# Mutating a nanobody against an AbiEi antitoxin domain protein

The target is an AbiEi antitoxin C-terminal domain-containing protein from Actinomycetaceae.

Target sequence: MYVDGVQRLDINAGLLVEYAPGLVCAADCAAYAPLRASLLAQVLGRDSIATTLSAMWVYTGYWPADRLIRICSVRAKSRTIRKPAPEERQSIAGLCLTTLPRTITDIFRQEELDVAITCALEVARQRLLEADGWEAAAENLTGRHLAAARAAVHAIAQR

Starting nanobody, numbered sequentially along the chain: QVQLQESGGGLVQPGGSLRLSCAASGSISEIYESGWYRQVPGKERELVATITDSGSTLFADSARGRFTISRGNAKNTVYLQMNNLKPEDTAVYYCWSLIRGGSVSETWGQGTQVTVSS

Every structure and binding outcome here is computed, not measured.

## Round 1: L98S

L98S, in CDR3, is predicted to destabilize the complex. The leucine rests against target P34 and I92, and with serine the nanobody cannot be placed reliably. A small polar side chain probably leaves this hydrophobic patch uncovered. The starting design remains the incumbent.

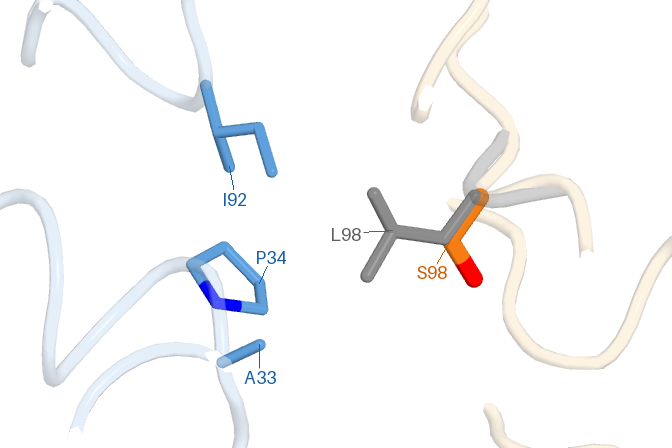
L98S overlaid on the earlier pose, with the old side chain gray, the new one orange and target A33, P34 and I92 blue. Each close-up shows one of several predicted models, with close polar atoms joined by dashes; the discussion ignores those that don't recur across predictions.

## Round 2: V104R

Also in CDR3, V104R ranks lower and is dropped. Valine touches target Y59 and L128 while its backbone hydrogen-bonds to Q90. The variant has no dependable pose, perhaps because arginine is too long and charged for this site.

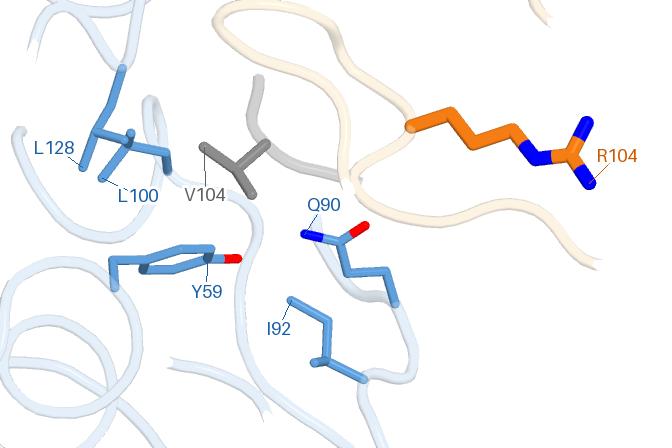
V104R overlaid on the earlier pose, near target Y59, Q90 and L128.

## Round 3: L58F

With L58F in CDR2, predicted binding is greatly improved, giving a new incumbent. Phenylalanine keeps leucine's contacts with target Y32 and L35 and also reaches C29. Next door, the backbone of binder T57 gains a hydrogen bond to target Y32. The larger nonpolar side chain seems to fit this surface more fully.

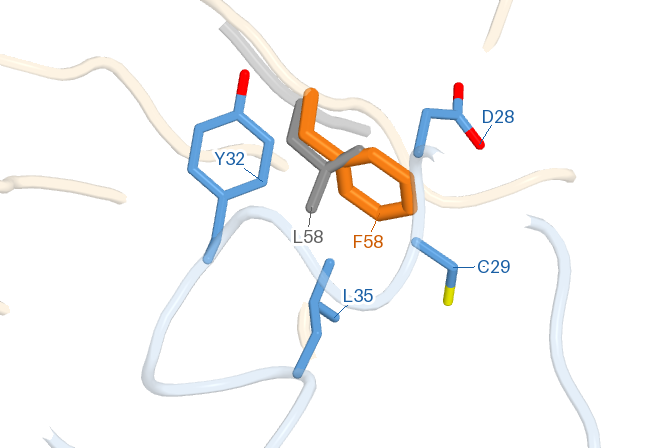
L58F beside target C29, Y32 and L35.

## Round 4: E106L

E106L is predicted to be severely damaging and is discarded. This CDR3 glutamate lies against target S91 and I92 and hydrogen-bonds to the backbone of A93. Leucine's side chain cannot make that bond, which may be why no convincing pose emerges.

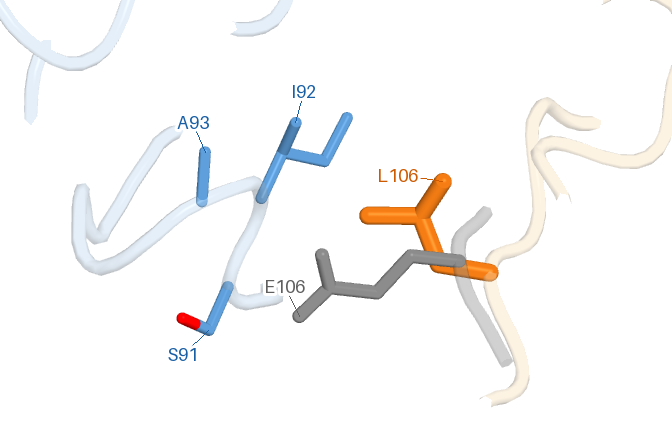
E106L overlaid on the earlier pose, near target S91, I92 and A93.

## Round 5: E33G and T57L

Together, E33G and T57L rank far below the incumbent. In CDR1, E33 contacts target Y32 and P34, while T57 in CDR2 bonds to that tyrosine through its backbone. Glycine would remove the E33 packing, but the variant's placement is uncertain and either mutation could be responsible.

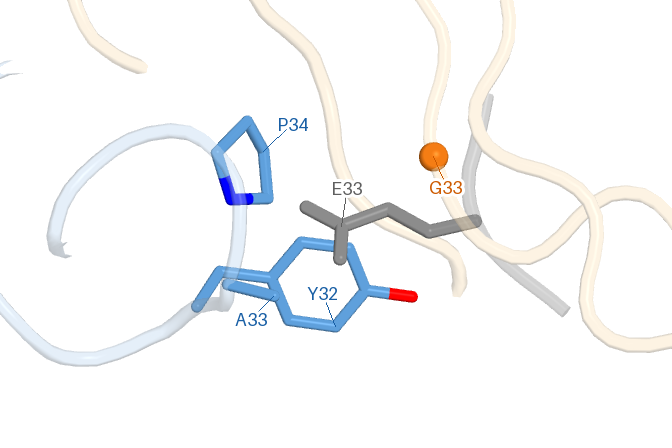
E33G beside target Y32, A33 and P34.

## Round 6: Y32F and R100H

The predicted effect of Y32F in the binder's CDR1 with R100H in CDR3 is strongly negative, so neither stays. Both original residues lean on target L128, and R100 hydrogen-bonds to the backbone of target R127 despite their like charges. Histidine may be too short for that bond, though there is no reliable pose to check and the lost tyrosine hydroxyl could also matter.

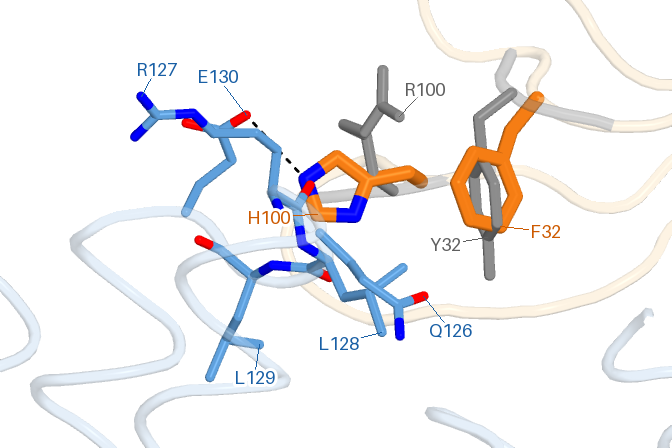
R100H and Y32F near target Q126, R127, L128 and E130.

## Round 7: S103N and E106D

The CDR3 pair S103N and E106D is predicted to stabilize the complex and joins the incumbent. Asparagine keeps serine's bond to the target L100 backbone and its contact with P101, adding a hydrogen bond to Q90 and packing against T99. The shorter aspartate gives up target S91 but holds I92 and the A93 backbone.

Elsewhere, binder E33 gains a bond to the target A33 backbone, and binder L47 and W96 pick up target P34 and A93, respectively. Binder R100 loses its bond to R127. Either mutation, or both, could supply the benefit.

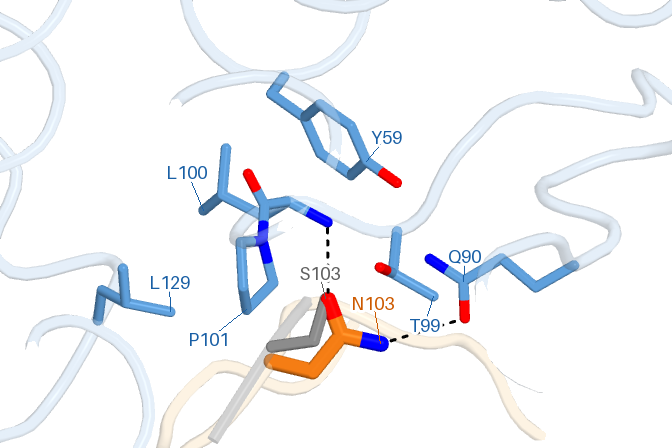
S103N among target Q90, T99, L100 and P101.

## Round 8: T52A and V104I

Predicted binding is essentially unchanged by T52A with V104I, so the incumbent stands. Alanine in CDR2 nearly loses threonine's contact with target Y32, while isoleucine preserves valine's packing against target Y59, L100 and L128. Binder Y32 gains a bond to the target Q126 backbone, but the new E33 and L47 contacts disappear. Gains and losses may cancel.

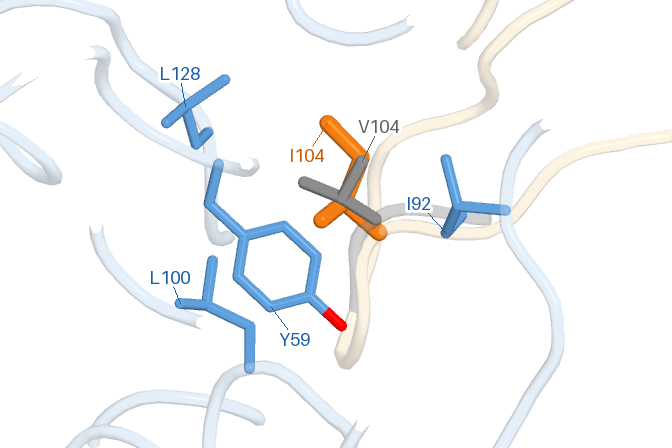
V104I among target Y59, I92, L100 and L128.

## Round 9: W96I and N103Y

Combining W96I and N103Y in CDR3 sharply reduces predicted binding, and both are dropped. Tryptophan spans target P34 and A93, and asparagine bonds to target Q90 and L100. The variant finds no trustworthy pose. Isoleucine may leave a gap, tyrosine may crowd its site, or both.

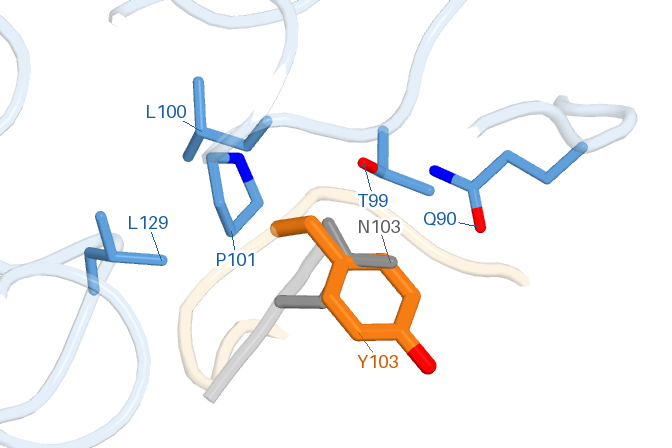
N103Y overlaid on the earlier pose, near target Q90, T99, L100 and P101.

## Round 10: S105R

S105R is predicted to be tolerated, but brings no gain and is not kept. Serine and arginine alike only graze target Q90 and I92, suggesting that this CDR3 side chain contributes little directly.

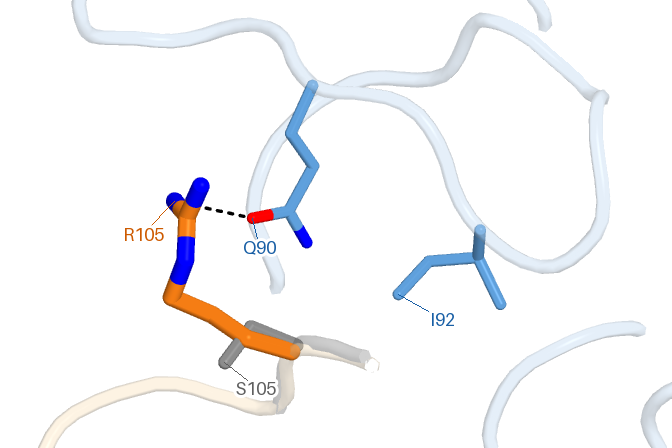
S105R beside target Q90 and I92.

## Round 11: E30Y and D106F

E30Y with D106F ranks much lower than the incumbent and cannot be placed confidently. Replacing E30 in CDR1 removes a negative charge near target E130, which might be expected to help. Replacing D106 removes the group that bonds to the target A93 backbone. Round 4 makes that the likelier cause, although E30Y is never tested alone.

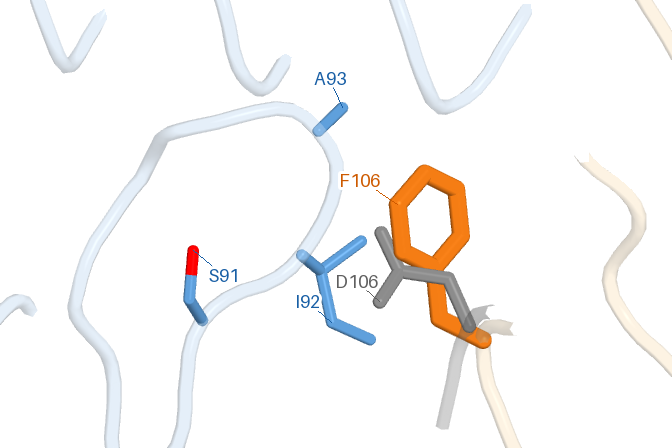
D106F overlaid on the earlier pose, near target S91, I92 and A93.

## Round 12: V104T

V104T ranks about level with the incumbent, so valine stays. Threonine retains target Y59 and Q90, but trades packing against L100 and L128 for a hydrogen bond to the L128 backbone. Binder G101 and N103 lose bonds to target E130 and Q90, while binder Y32 and R100 gain contacts with Q126 and R127. Threonine's valine-like shape probably lets it fit.

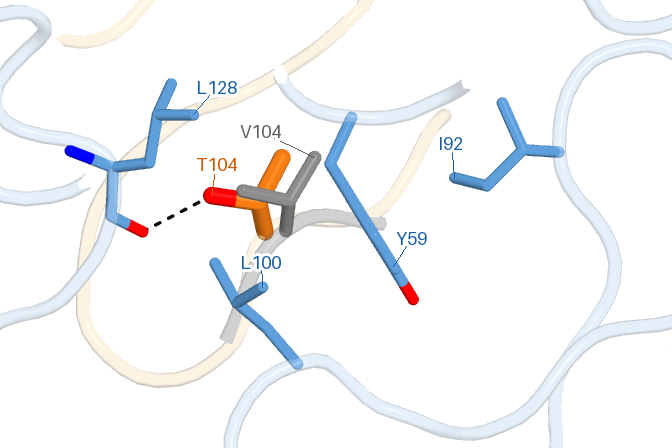
V104T among target Y59, I92, L100 and L128.

## Round 13: F58Y and S105G

F58Y plus S105G is predicted to destabilize the complex severely and is rejected. F58 sits against target C29, Y32 and L35, whereas S105 hardly meets the target. The added hydroxyl might be awkward to bury, or glycine might loosen CDR3. With two mutations and no credible pose, the cause stays open.

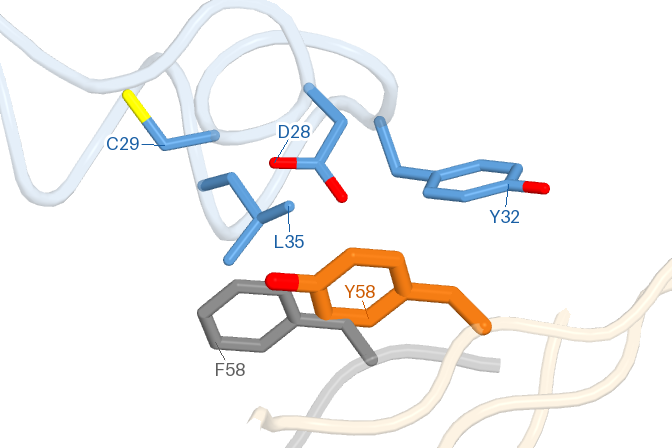
F58Y beside target D28, C29, Y32 and L35.

## Round 14: S105M

The predicted effect of S105M is neutral, and serine remains. Methionine, like serine, only brushes target Q90 and I92, so its extra hydrophobic surface apparently finds little to cover.

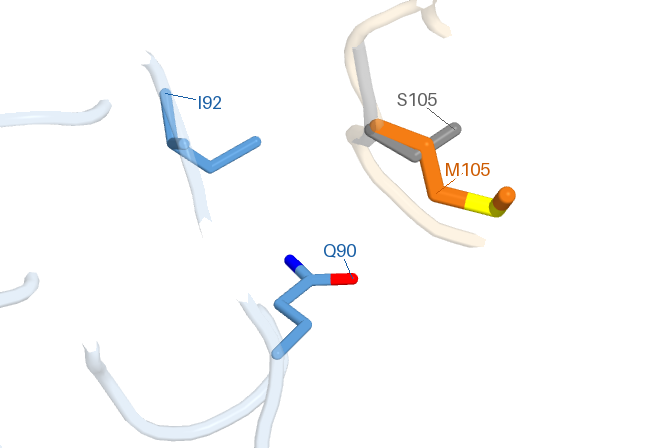
S105M beside target Q90 and I92.

## Round 15: Y32L and G102S

Y32L in CDR1 with G102S in CDR3 is predicted to be advantageous, and both carry forward. Leucine takes over tyrosine's packing against target L128. Serine, like glycine, skims target P101, L129, E130 and G133, and now D132 as well.

Binder T50 gains a contact with target P34, binder R100 shifts its hydrogen bond from the backbone of target Q126 to that of R127, and binder G101 loses a backbone bond to L128. These small rearrangements do not clearly explain the gain or assign it to either mutation.

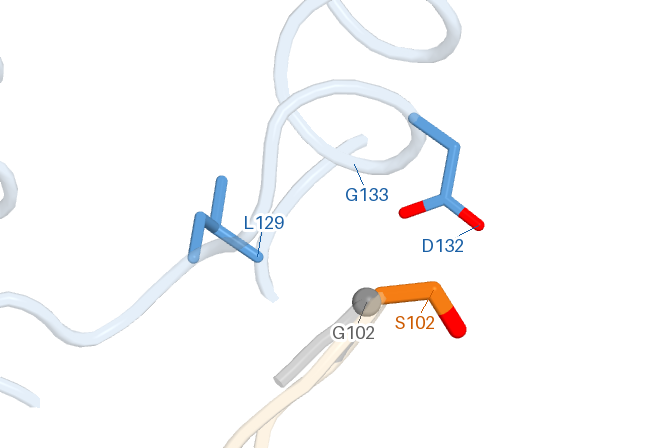
G102S near target L129, D132 and G133.

## Round 16: N103S and D106E

Restoring two starting residues through N103S and D106E reduces predicted binding, so the incumbent holds. Serine keeps the bond to the target L100 backbone but loses Q90, T99 and P101, and packing by binder T50 and V104 recedes. Glutamate matches aspartate's contacts. This points toward position 103, though the pair again changes together.

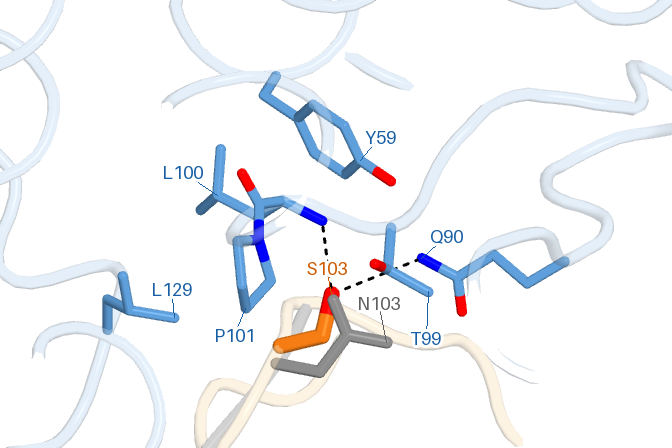
N103S among target Q90, T99, L100 and P101.

## Round 17: F58M

F58M leaves predicted binding about the same and is not adopted. Methionine covers target Y32 and L35 and reaches C29, which phenylalanine no longer contacts in this incumbent. Nonpolar reach may matter more here than an aromatic ring.

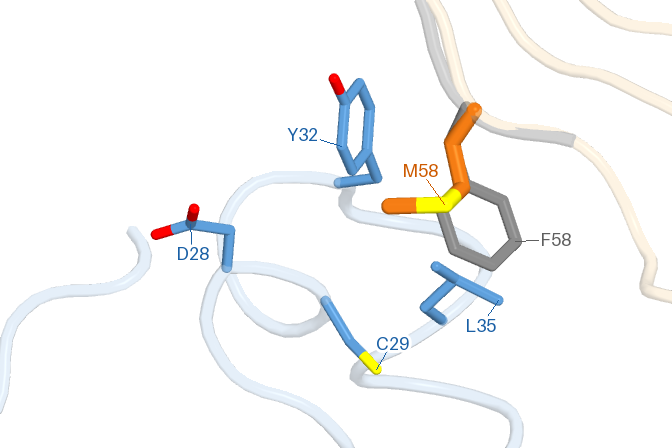
F58M beside target C29, Y32 and L35.

## Round 18: S105F

S105F is predicted to be highly damaging and is discarded. Serine's slight contact with target I92 disappears, leaving only a glancing one with Q90, and binder T50 loses target Y32 and P34. Since flexible arginine and methionine are tolerated, a rigid ring may shift the loop, but the local contacts explain little.

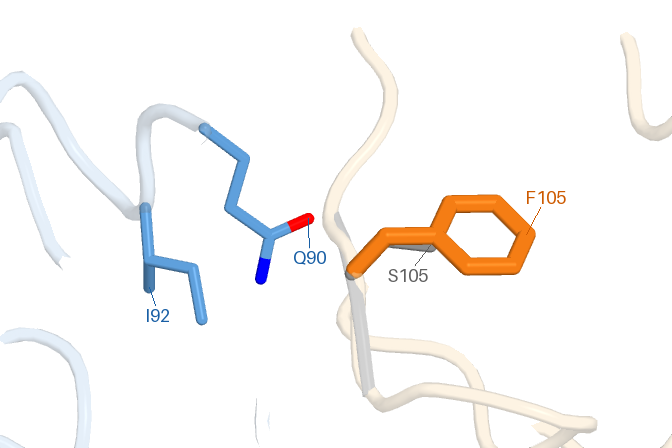
S105F beside target Q90 and I92.

## The final design

The best design comes from round 15 and carries Y32L, L58F, G102S, S103N and E106D. It ranks far higher than the start, with a confidently predicted interface.

Final sequence: QVQLQESGGGLVQPGGSLRLSCAASGSISEILESGWYRQVPGKERELVATITDSGSTFFADSARGRFTISRGNAKNTVYLQMNNLKPEDTAVYYCWSLIRGSNVSDTWGQGTQVTVSS

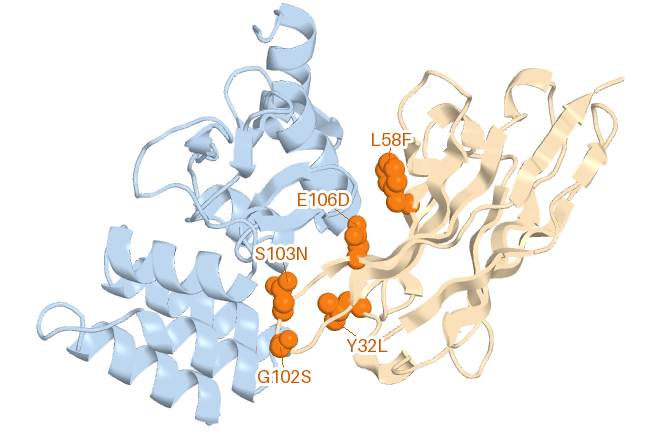
The final complex, with the target pale blue, the binder pale orange and the side chains that differ from the start as orange spheres.

## What this target wants

The predictions favor nonpolar cover for the patch around target Y32, P34 and L35. Binder position 58 does best with phenylalanine or methionine, while binder W96 and L98 extend the packing toward target I92 and A93.

In CDR3, they favor a compact, branched residue at 104 (valine, isoleucine or threonine) against target Y59. Around it, asparagine at 103 paired with aspartate at 106 supplies hydrogen bonds to target Q90 and the backbones of L100 and A93. Binder L32 and S102 are also favored as a pair, with L32 joining R100 against target L128.

The predictions argue against serine at binder position 98, arginine at 104, phenylalanine at 105 and hydrophobic replacements at 106. Substitutions at 33, 96 and 100, and tyrosine at 58 or 103, also deserve caution, although each ranks lower only as part of a pair.